The target is the head-tail adaptor protein from Streptosporangiaceae.

Target sequence: MSAFLPTATVAVLRGETTDEYGDLTDSDTPVRGGVPISLIEREQRVFVAAENRYTIVRYIAGRVRPHADIREQDRLRDEATGSIYLVEAVSRPQSPIGRADVRLVLRRVGT

Starting nanobody, numbered sequentially along the chain like the target: DVQLQASGGGSVQAGGSLRLSCVASQNILTFLVVGWYRQVPGSQRERVALIVFDDIDYAGSVEGRFTISRDNAKNSIYLQMNNLKPEDSAVYYCRALRYGNYWGQGTQVTVSS

Backbone model:
């Protein structure tokens, strides 16, 4: 199990609210702040047999401690930069010696 | 563009089994996430089982009863559902994620007591 080495802290934004026109919009009030996170941009080269070529899949890999309570569709705001990341998937790997860090698939979105 | 076709739903008595299939129009190895969600009318769609990177992640309510798998040669993902319960009744949707989300049309699972 790798040591947890956070690269940022994030505020967790969850849910929707109503704007002045009555339309649903994302809530900007954090449910929680100061969450340590490891954010790493990754590329994975994948052979596509049907096309007989390699393609590159780019994504942002996140890791948080097991008790951080990050959920799909949460938006994570980097507290230093303001960058916002949408949580596209959450993986909770098992470990024989305890709860492993939670892995996240993230996509950078607008501010 | 990516198309996903889900199948294998049906009616079964509690304790029974079903196997869902989802066929993708593109190589499933290019996706960061593949898996299954389910939805009961009037409720939000919920996660059932995902393959995320090299990890498999199950909802607690199905762990030990459901098994997700994939067959790369057939561009297919499967959900083997054992020991089915009435609360498993829902429309099951397959999902694939790369730079955007792609969803299948859904397949109905009905479990009678």
């Amino acid at each position: 199990m790798s040591a947890f080495l956070p690269t940022a802290t994030v505020a967790v934004l969850r849910g929707e609210t109503t704007d002045e026109y009555g339309d649903l919009t994302d809530s900007d009030t954090p449910v929680r702040g100061g969450v340590p996170i490891s954010l790493i941009e990754r590329e994975q080269r994948v052979f596509v047999a049907a096309e007989n070529r390699y393609t590159i899949v780019r994504y942002i890999a996140g890791r948080v401690r097991p008790h951080a309570d990050i959920r799909e569709q949460d938006r994570l705001r980097d507290e230093a930069t303001g960058s916002i990341y949408l949580v596209e998937a959450v993986s909770r790997p098992q470990s024989p010696i305890g709860r492993a860090d939670v892995r996240l698939v993230l996509r950078r979105v607008g501010t | 563009d990516v198309q996903l076709q889900a199948s294998g739903g049906g009616s079964v008595q509690a304790g029974g089994s079903l196997r869902l299939s989802c066929v993708a129009s593109q190589n499933i190895l290019t996706f960061l996430v593949v898996g299954w969600y389910r939805q009961v009318p009037g409720s939000q769609r919920e996660r059932v089982a995902l393959i995320v990177f090299d990890d498999i992640d199950y909802a607690g309510s199905v762990e030990g009863r459901f098994t997700i798998s994939r067959d790369n040669a057939k561009n297919s993902i499967y959900l083997q559902m054992n020991n089915l319960k009435p609360e498993d009744s829902a429309v099951y949707y397959c999902r694939a994620l790369r730079y955007g989300n792609y969803w299948g049309q859904g397949t109905q699972v009905t479990v009678s007591s």

All structures and outcomes here come from prediction, and none has been measured.

The first candidate makes three substitutions in the binder's CDR2: L50I, V52E and D55S. L50 grazes target E72, V52 rests against target A89 and S91, and D55 hydrogen-bonds to S91. The modelled interaction gets much weaker, with no reliable placement of the binder. A charge in the close-fitting space at position 52 may be costly, though the three changes cannot be separated. The starting design remains the parent sequence, the best so far and the basis for the next candidate.

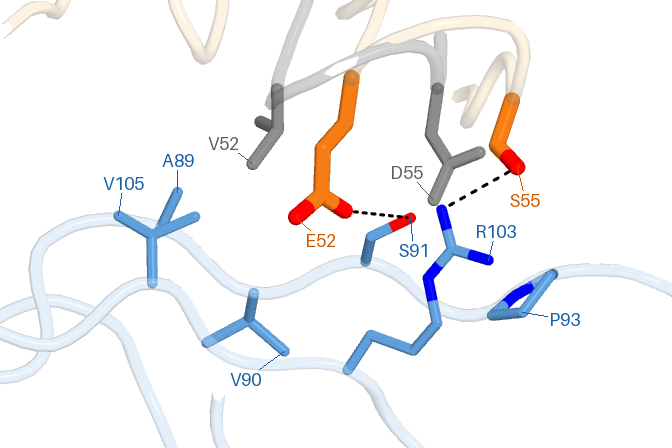
V52E and D55S near target A89, S91 and R103, with old side chains gray, new ones orange and target residues blue. Each close-up shows one of several predicted models, with close polar atoms joined by dashes; the text follows the consensus of the predictions, so the two can differ.

Next come V33I, D55N and R95Y. Binder V33 in CDR1 touches target A89, and D55 bonds to S91. R95 in CDR3 forms salt bridges with target E72 and E88 and a hydrogen bond to the E88 backbone. This candidate is predicted to interact far more weakly and has no dependable pose. Losing a positive charge beside two glutamates is a plausible cause.

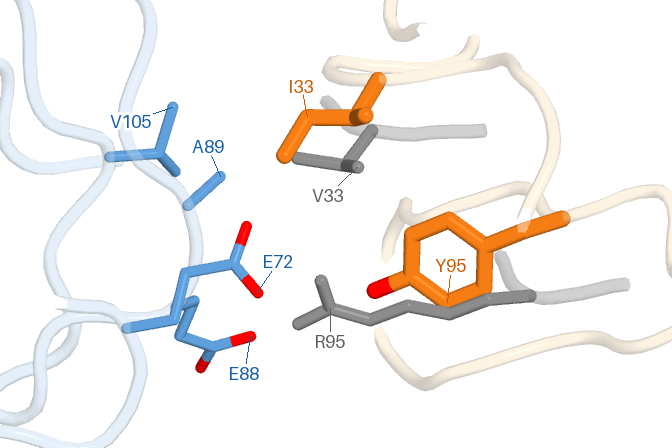
V33I and R95Y beside target E72, E88 and A89.

T30S and L32P alter CDR1, where T30 lies against target V46, and L32 against target V57, Y59 and V105. The modelled interaction weakens sharply. Both substitutions trim side chains on a hydrophobic surface, but without a credible complex, neither can be singled out.

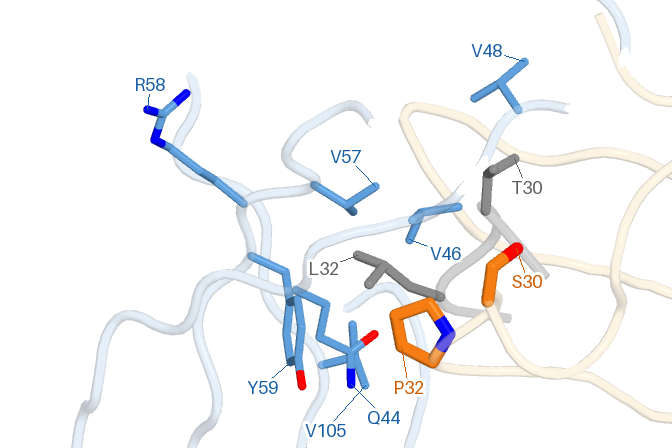
L32P and T30S near target V46, V57, Y59 and V105.

The following candidate combines L29F, D54F and N101Q across the three binding loops. Binder L29 brushes target V46, D54 has no lasting contact, and N101 hydrogen-bonds to target E88. The result is a much weaker modelled interaction and an uncertain binding position. The longer glutamine might misplace the hydrogen bond, or the new rings might fit poorly.

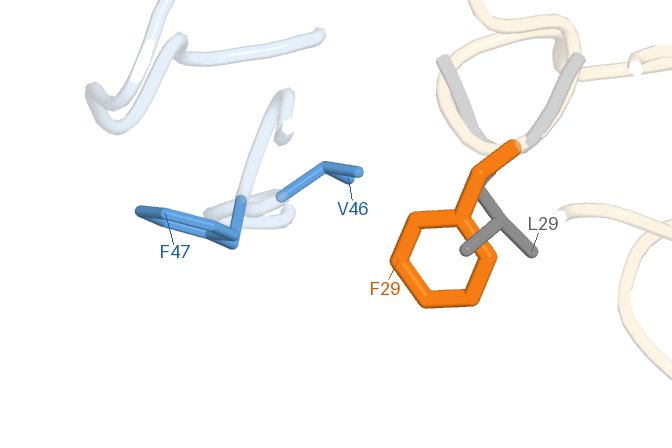
L29F, laid onto the earlier design's pose, beside target V46 and F47.

D55W and L97H replace the binder's hydrogen-bond partner for target S91 and a CDR3 leucine that leans on target E88. Predicted binding falls steeply, and the binder finds no settled position. Tryptophan adds bulk and histidine adds polarity, and either could disturb the fit.

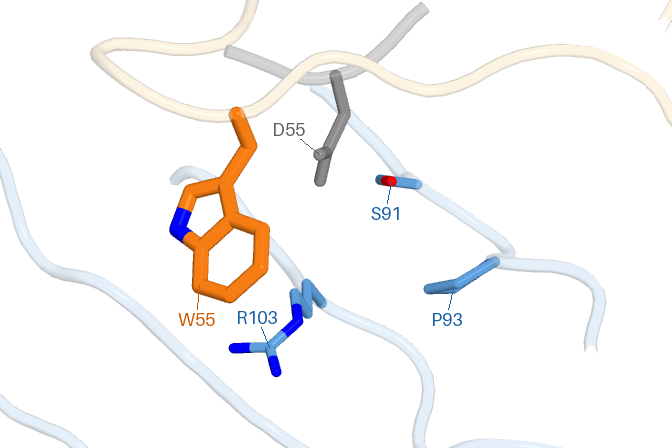
D55W near target S91, P93 and R103.

T30G and R95L change the binder residues that meet target V46 and the acidic pair E72 and E88, respectively. The modelled interaction becomes far weaker, leaving no trustworthy pose. Glycine has no side chain to cover V46, and leucine cannot form salt bridges, so both may contribute.

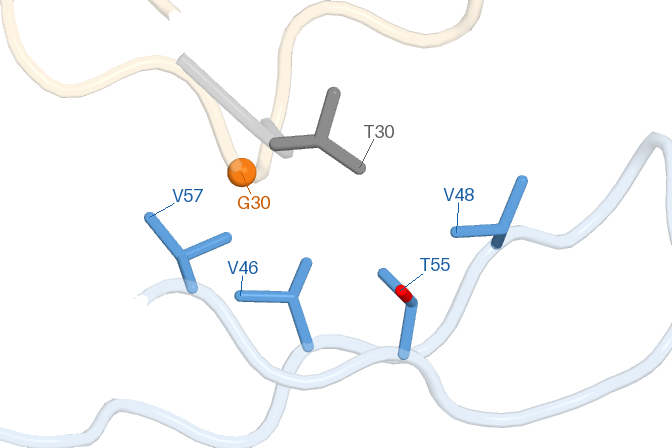
T30G, laid onto the earlier design's pose, near target V46, V48 and V57.

In CDR2, V52S replaces the valine against target A89 and S91, while D54P replaces a residue with no regular partner. A large drop in the modelled interaction follows, and the binder's placement is unresolved. Serine offers less nonpolar surface, and proline may distort the loop.

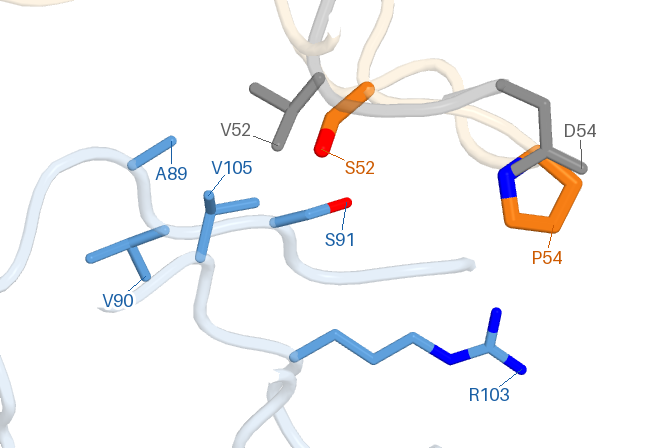
V52S and D54P near target A89, S91 and R103.

Another candidate carries L29S, D55N and Y99D. Binder L29 only skims target V46, D55 bonds to target S91, and Y99 hydrogen-bonds to the backbone of target I56. The modelled interaction gets stronger, and all three substitutions enter the parent sequence. N55 keeps the S91 bond, showing that it needs no charge. S29 and D99 make no consistent contacts, however, and binder L32 loses target V105, so the contacts do not explain the gain.

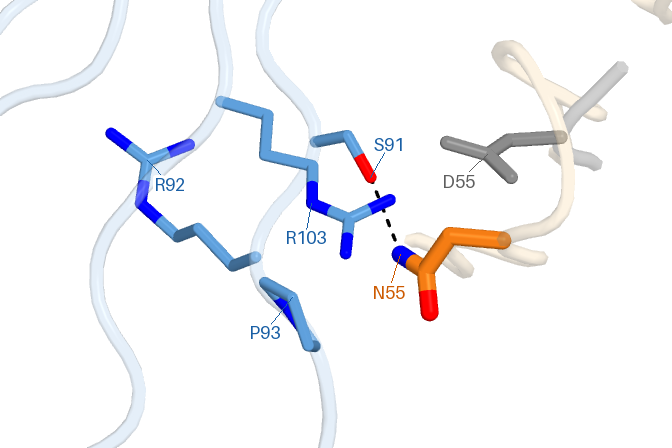
D55N beside target S91, R92, P93 and R103.

D54E and R95Y are tried on this new parent. Binder D54 now lightly touches target R103, and R95 holds target E88 through a salt bridge and a backbone hydrogen bond. The modelled interaction is much weaker, with no convincing pose. Since D54E preserves its charge, suspicion falls mainly on the lost arginine.

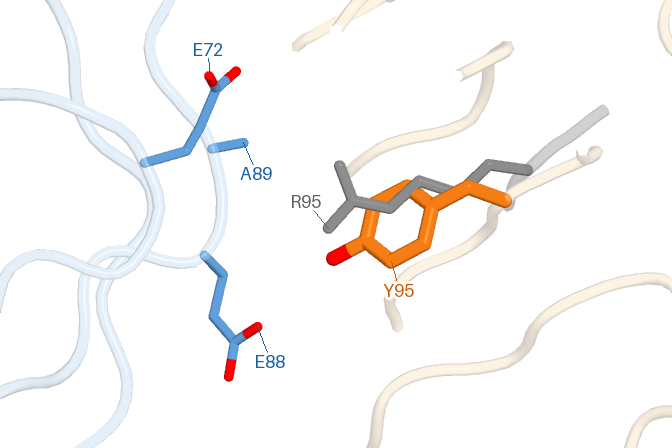
R95Y near target E72, E88 and A89.

R95W alone replaces the binder arginine that grips target E88. The modelled interaction again gets far weaker, and no stable placement emerges. Here the loss belongs to one position. Together with the tyrosine and leucine candidates, it suggests that bulk is no replacement for a positive group that reaches E88.

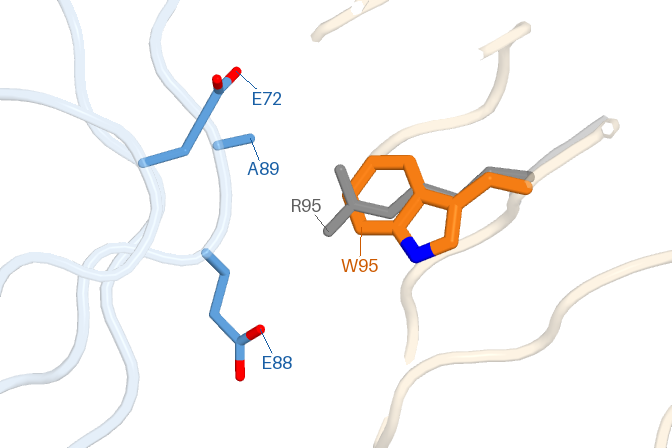
R95W near target E72, E88 and A89.

F53N, D54N and D99I come next. Binder F53 in CDR2 lies against target Y59 and V105, D54 grazes target R103, and D99 has no persistent contact. The predicted interaction weakens greatly, and the complex cannot be placed with confidence. Removing an aromatic ring from a hydrophobic patch is a likely contributor, although it is not tested alone.

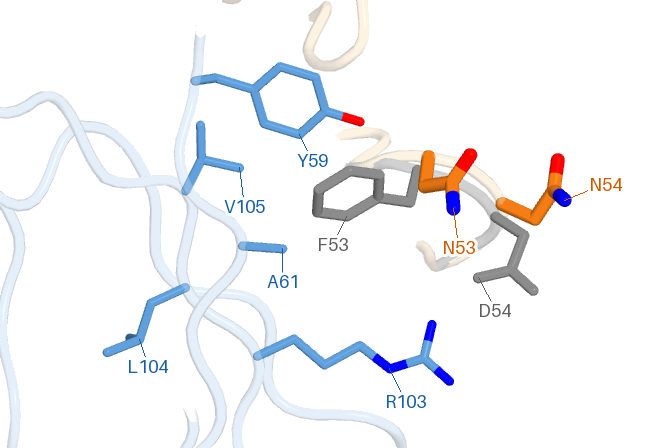
F53N and D54N, laid onto the earlier design's pose, near target Y59, R103 and V105.

N55H and N101G replace two binder asparagines, which hydrogen-bond to target S91 and E88, respectively. The modelled interaction gets weaker. H55 lies against target R103 instead, and G101 hardly reaches E88. Binder L97 gains target V105, but R95 loses its salt bridge to E88. The new packing apparently fails to repay the lost polar bonds.

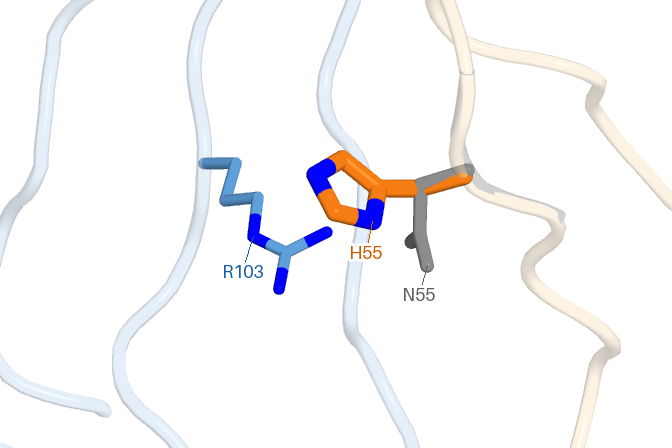
N55H beside target R103, with the old binder laid onto the new pose.

V33A shortens the CDR1 side chain that rests on target A89. The modelled interaction strengthens, and this candidate becomes the parent sequence. A33 retains only a light touch on A89, while binder L97 gains contact with target V105. A smaller residue may let the neighboring loop settle closer, an idea consistent with the poor showing of the candidate containing V33I.

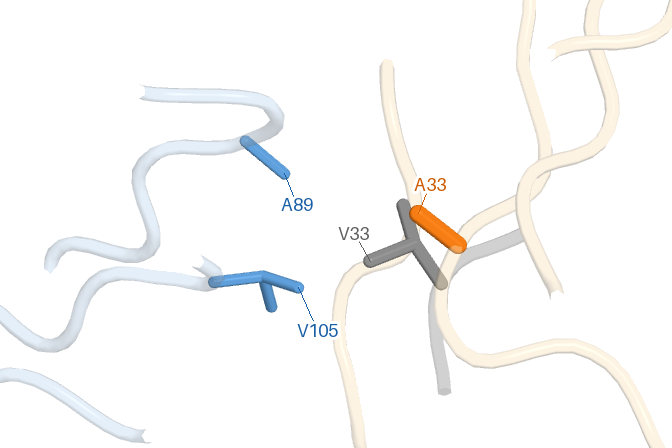
V33A near target A89 and V105.

L32G removes a nearby binder side chain, which in this parent lies against target Y59. The modelled interaction gets much weaker. G32 makes only glancing contact with Y59 and V105, and binder V52 loses target A89, although F53 gains target A61. Position 32 probably needs nonpolar surface to fill this space, and glycine may also loosen the loop.

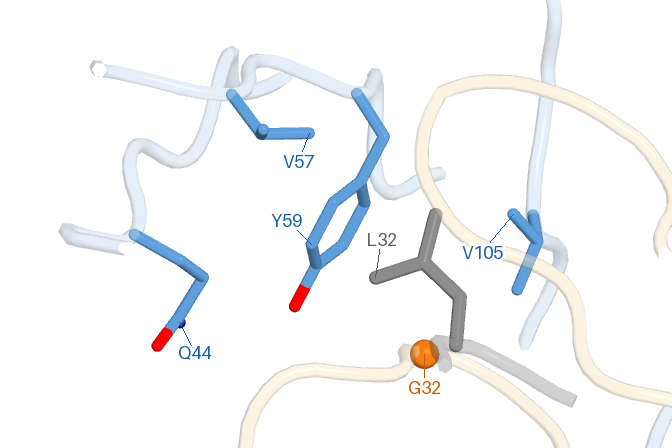
L32G near target V57, Y59 and V105.

V52E is now tested alone, replacing the binder valine against target A89 and S91. Predicted binding is far weaker. E52 hydrogen-bonds to S91 and touches target V105. Binder R47 gains a salt bridge to target E72 and a bond to the V90 backbone, and binder D54 pairs with target R103. However, the A89 contact disappears and binder F53 loses V105. The added polar bonds seemingly cannot offset a charge in a site suited to nonpolar packing.

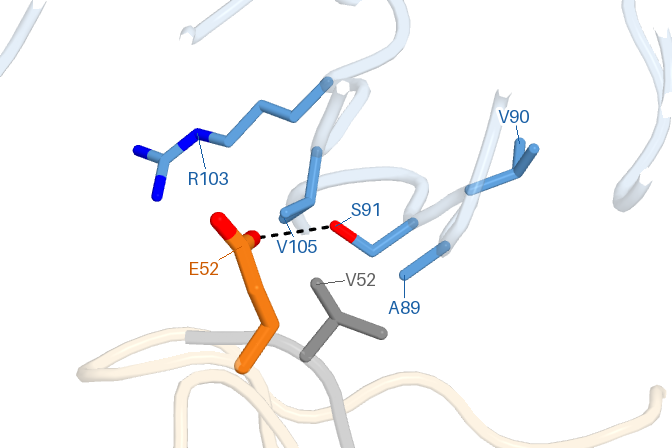
V52E beside target A89, S91, R103 and V105.

L32M, N55W and D57F are introduced together. Binder L32 touches target Y59, while N55 bonds to target S91 and touches P93. D57 in CDR2 rests on S91 and hydrogen-bonds to the backbone of target R92. The modelled interaction weakens drastically, with no reliable pose. Large rings may displace the two CDR2 hydrogen bonds, but the methionine's share is unknown.

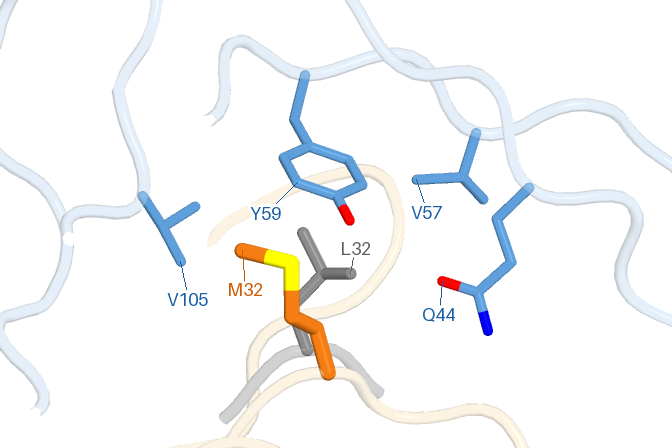
L32M, laid onto the earlier design's pose, near target V57, Y59 and V105.

L32P is paired with G100K in the next candidate. Binder L32 lies against target Y59, and G100 in CDR3 has no regular contact. The modelled interaction gets stronger, and both substitutions join the parent sequence. P32 touches Y59 and V105, while K100 just reaches target R107. Binder Q26 gains target V46, and V52 adds a backbone hydrogen bond to target S91. Binder Y37 loses its packing against target E72, and binder R47 no longer sits near the like charge of target R92.

Proline may provide both the nonpolar surface and the stiffness that glycine lacks, though neither substitution is isolated. L32P fared badly with T30S in the starting design, so its effect may depend on the surrounding sequence, or T30S may have caused that loss.

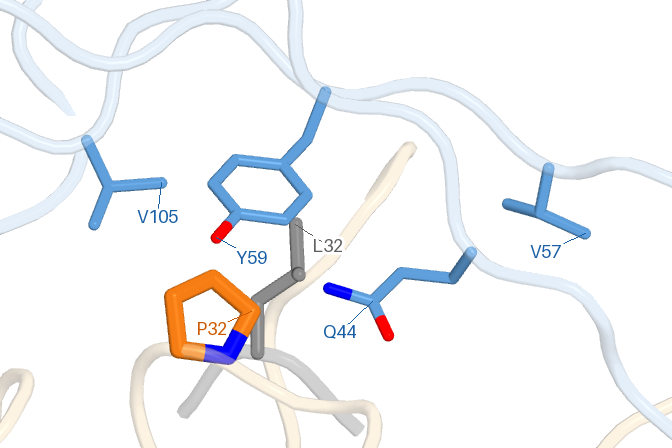
L32P beside target Q44, V57, Y59 and V105.

F53S, R95N and L97K follow. Binder F53 covers target Y59, R103 and V105, R95 bonds to target E88, and L97 lies against E88 and V105. The modelled interaction becomes weaker. S53 and N95 have no lasting contacts, and binder V52 loses its backbone bond to target S91. K97 stays against E88, and both it and binder R47 form salt bridges with target E72. These may partly compensate for the missing ring and arginine, but the parent sequence stands.

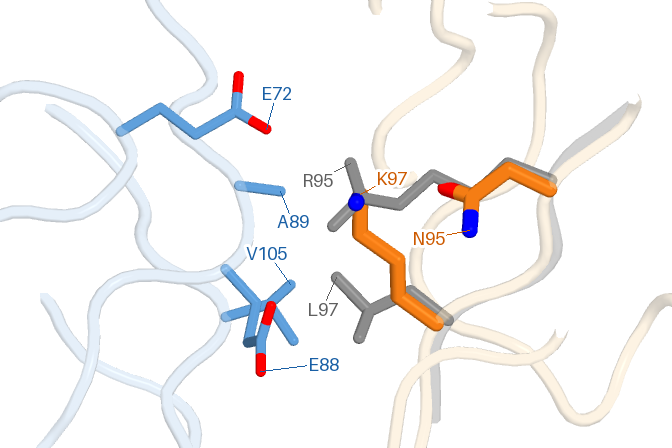
L97K and R95N near target E72, E88 and V105.

The best design overall carries L29S, L32P, V33A, D55N, Y99D and G100K. Its modelled interaction is much stronger than that of the starting design, and its predicted interface is moderately confident.

Final sequence: DVQLQASGGGSVQAGGSLRLSCVASQNISTFPAVGWYRQVPGSQRERVALIVFDNIDYAGSVEGRFTISRDNAKNSIYLQMNNLKPEDSAVYYCRALRDKNYWGQGTQVTVSS

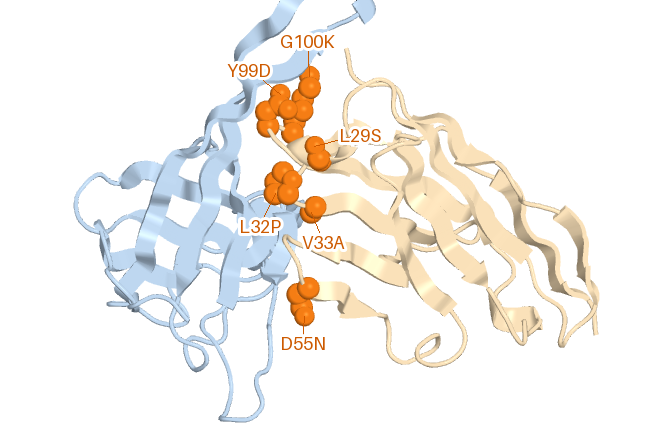
The final complex, with the target pale blue, the binder pale orange and side chains that differ from the start as orange spheres.

Against this target, the predictions favor nonpolar coverage of Y59 and V105 by binder P32 and F53, with L97 also reaching V105. They favor a compact hydrophobic residue at binder position 52, along target A89, V90 and S91, and a small alanine at position 33. Target E88 is best served by binder R95, supported by a hydrogen bond from N101. Around this core, binder Q26 and T30 meet target V46, N55 meets P93, and R98 and D99 meet V57.

The clearest substitutions to avoid in the binder are glycine at 32, glutamate at 52 and tryptophan at 95, each of which greatly weakens the modelled interaction on its own. Other replacements of R95, polar residues at 53 and bulky rings at 55 also fare poorly, though only in combination with other changes. In these predictions, extra salt bridges do not make up for disrupting the central packing.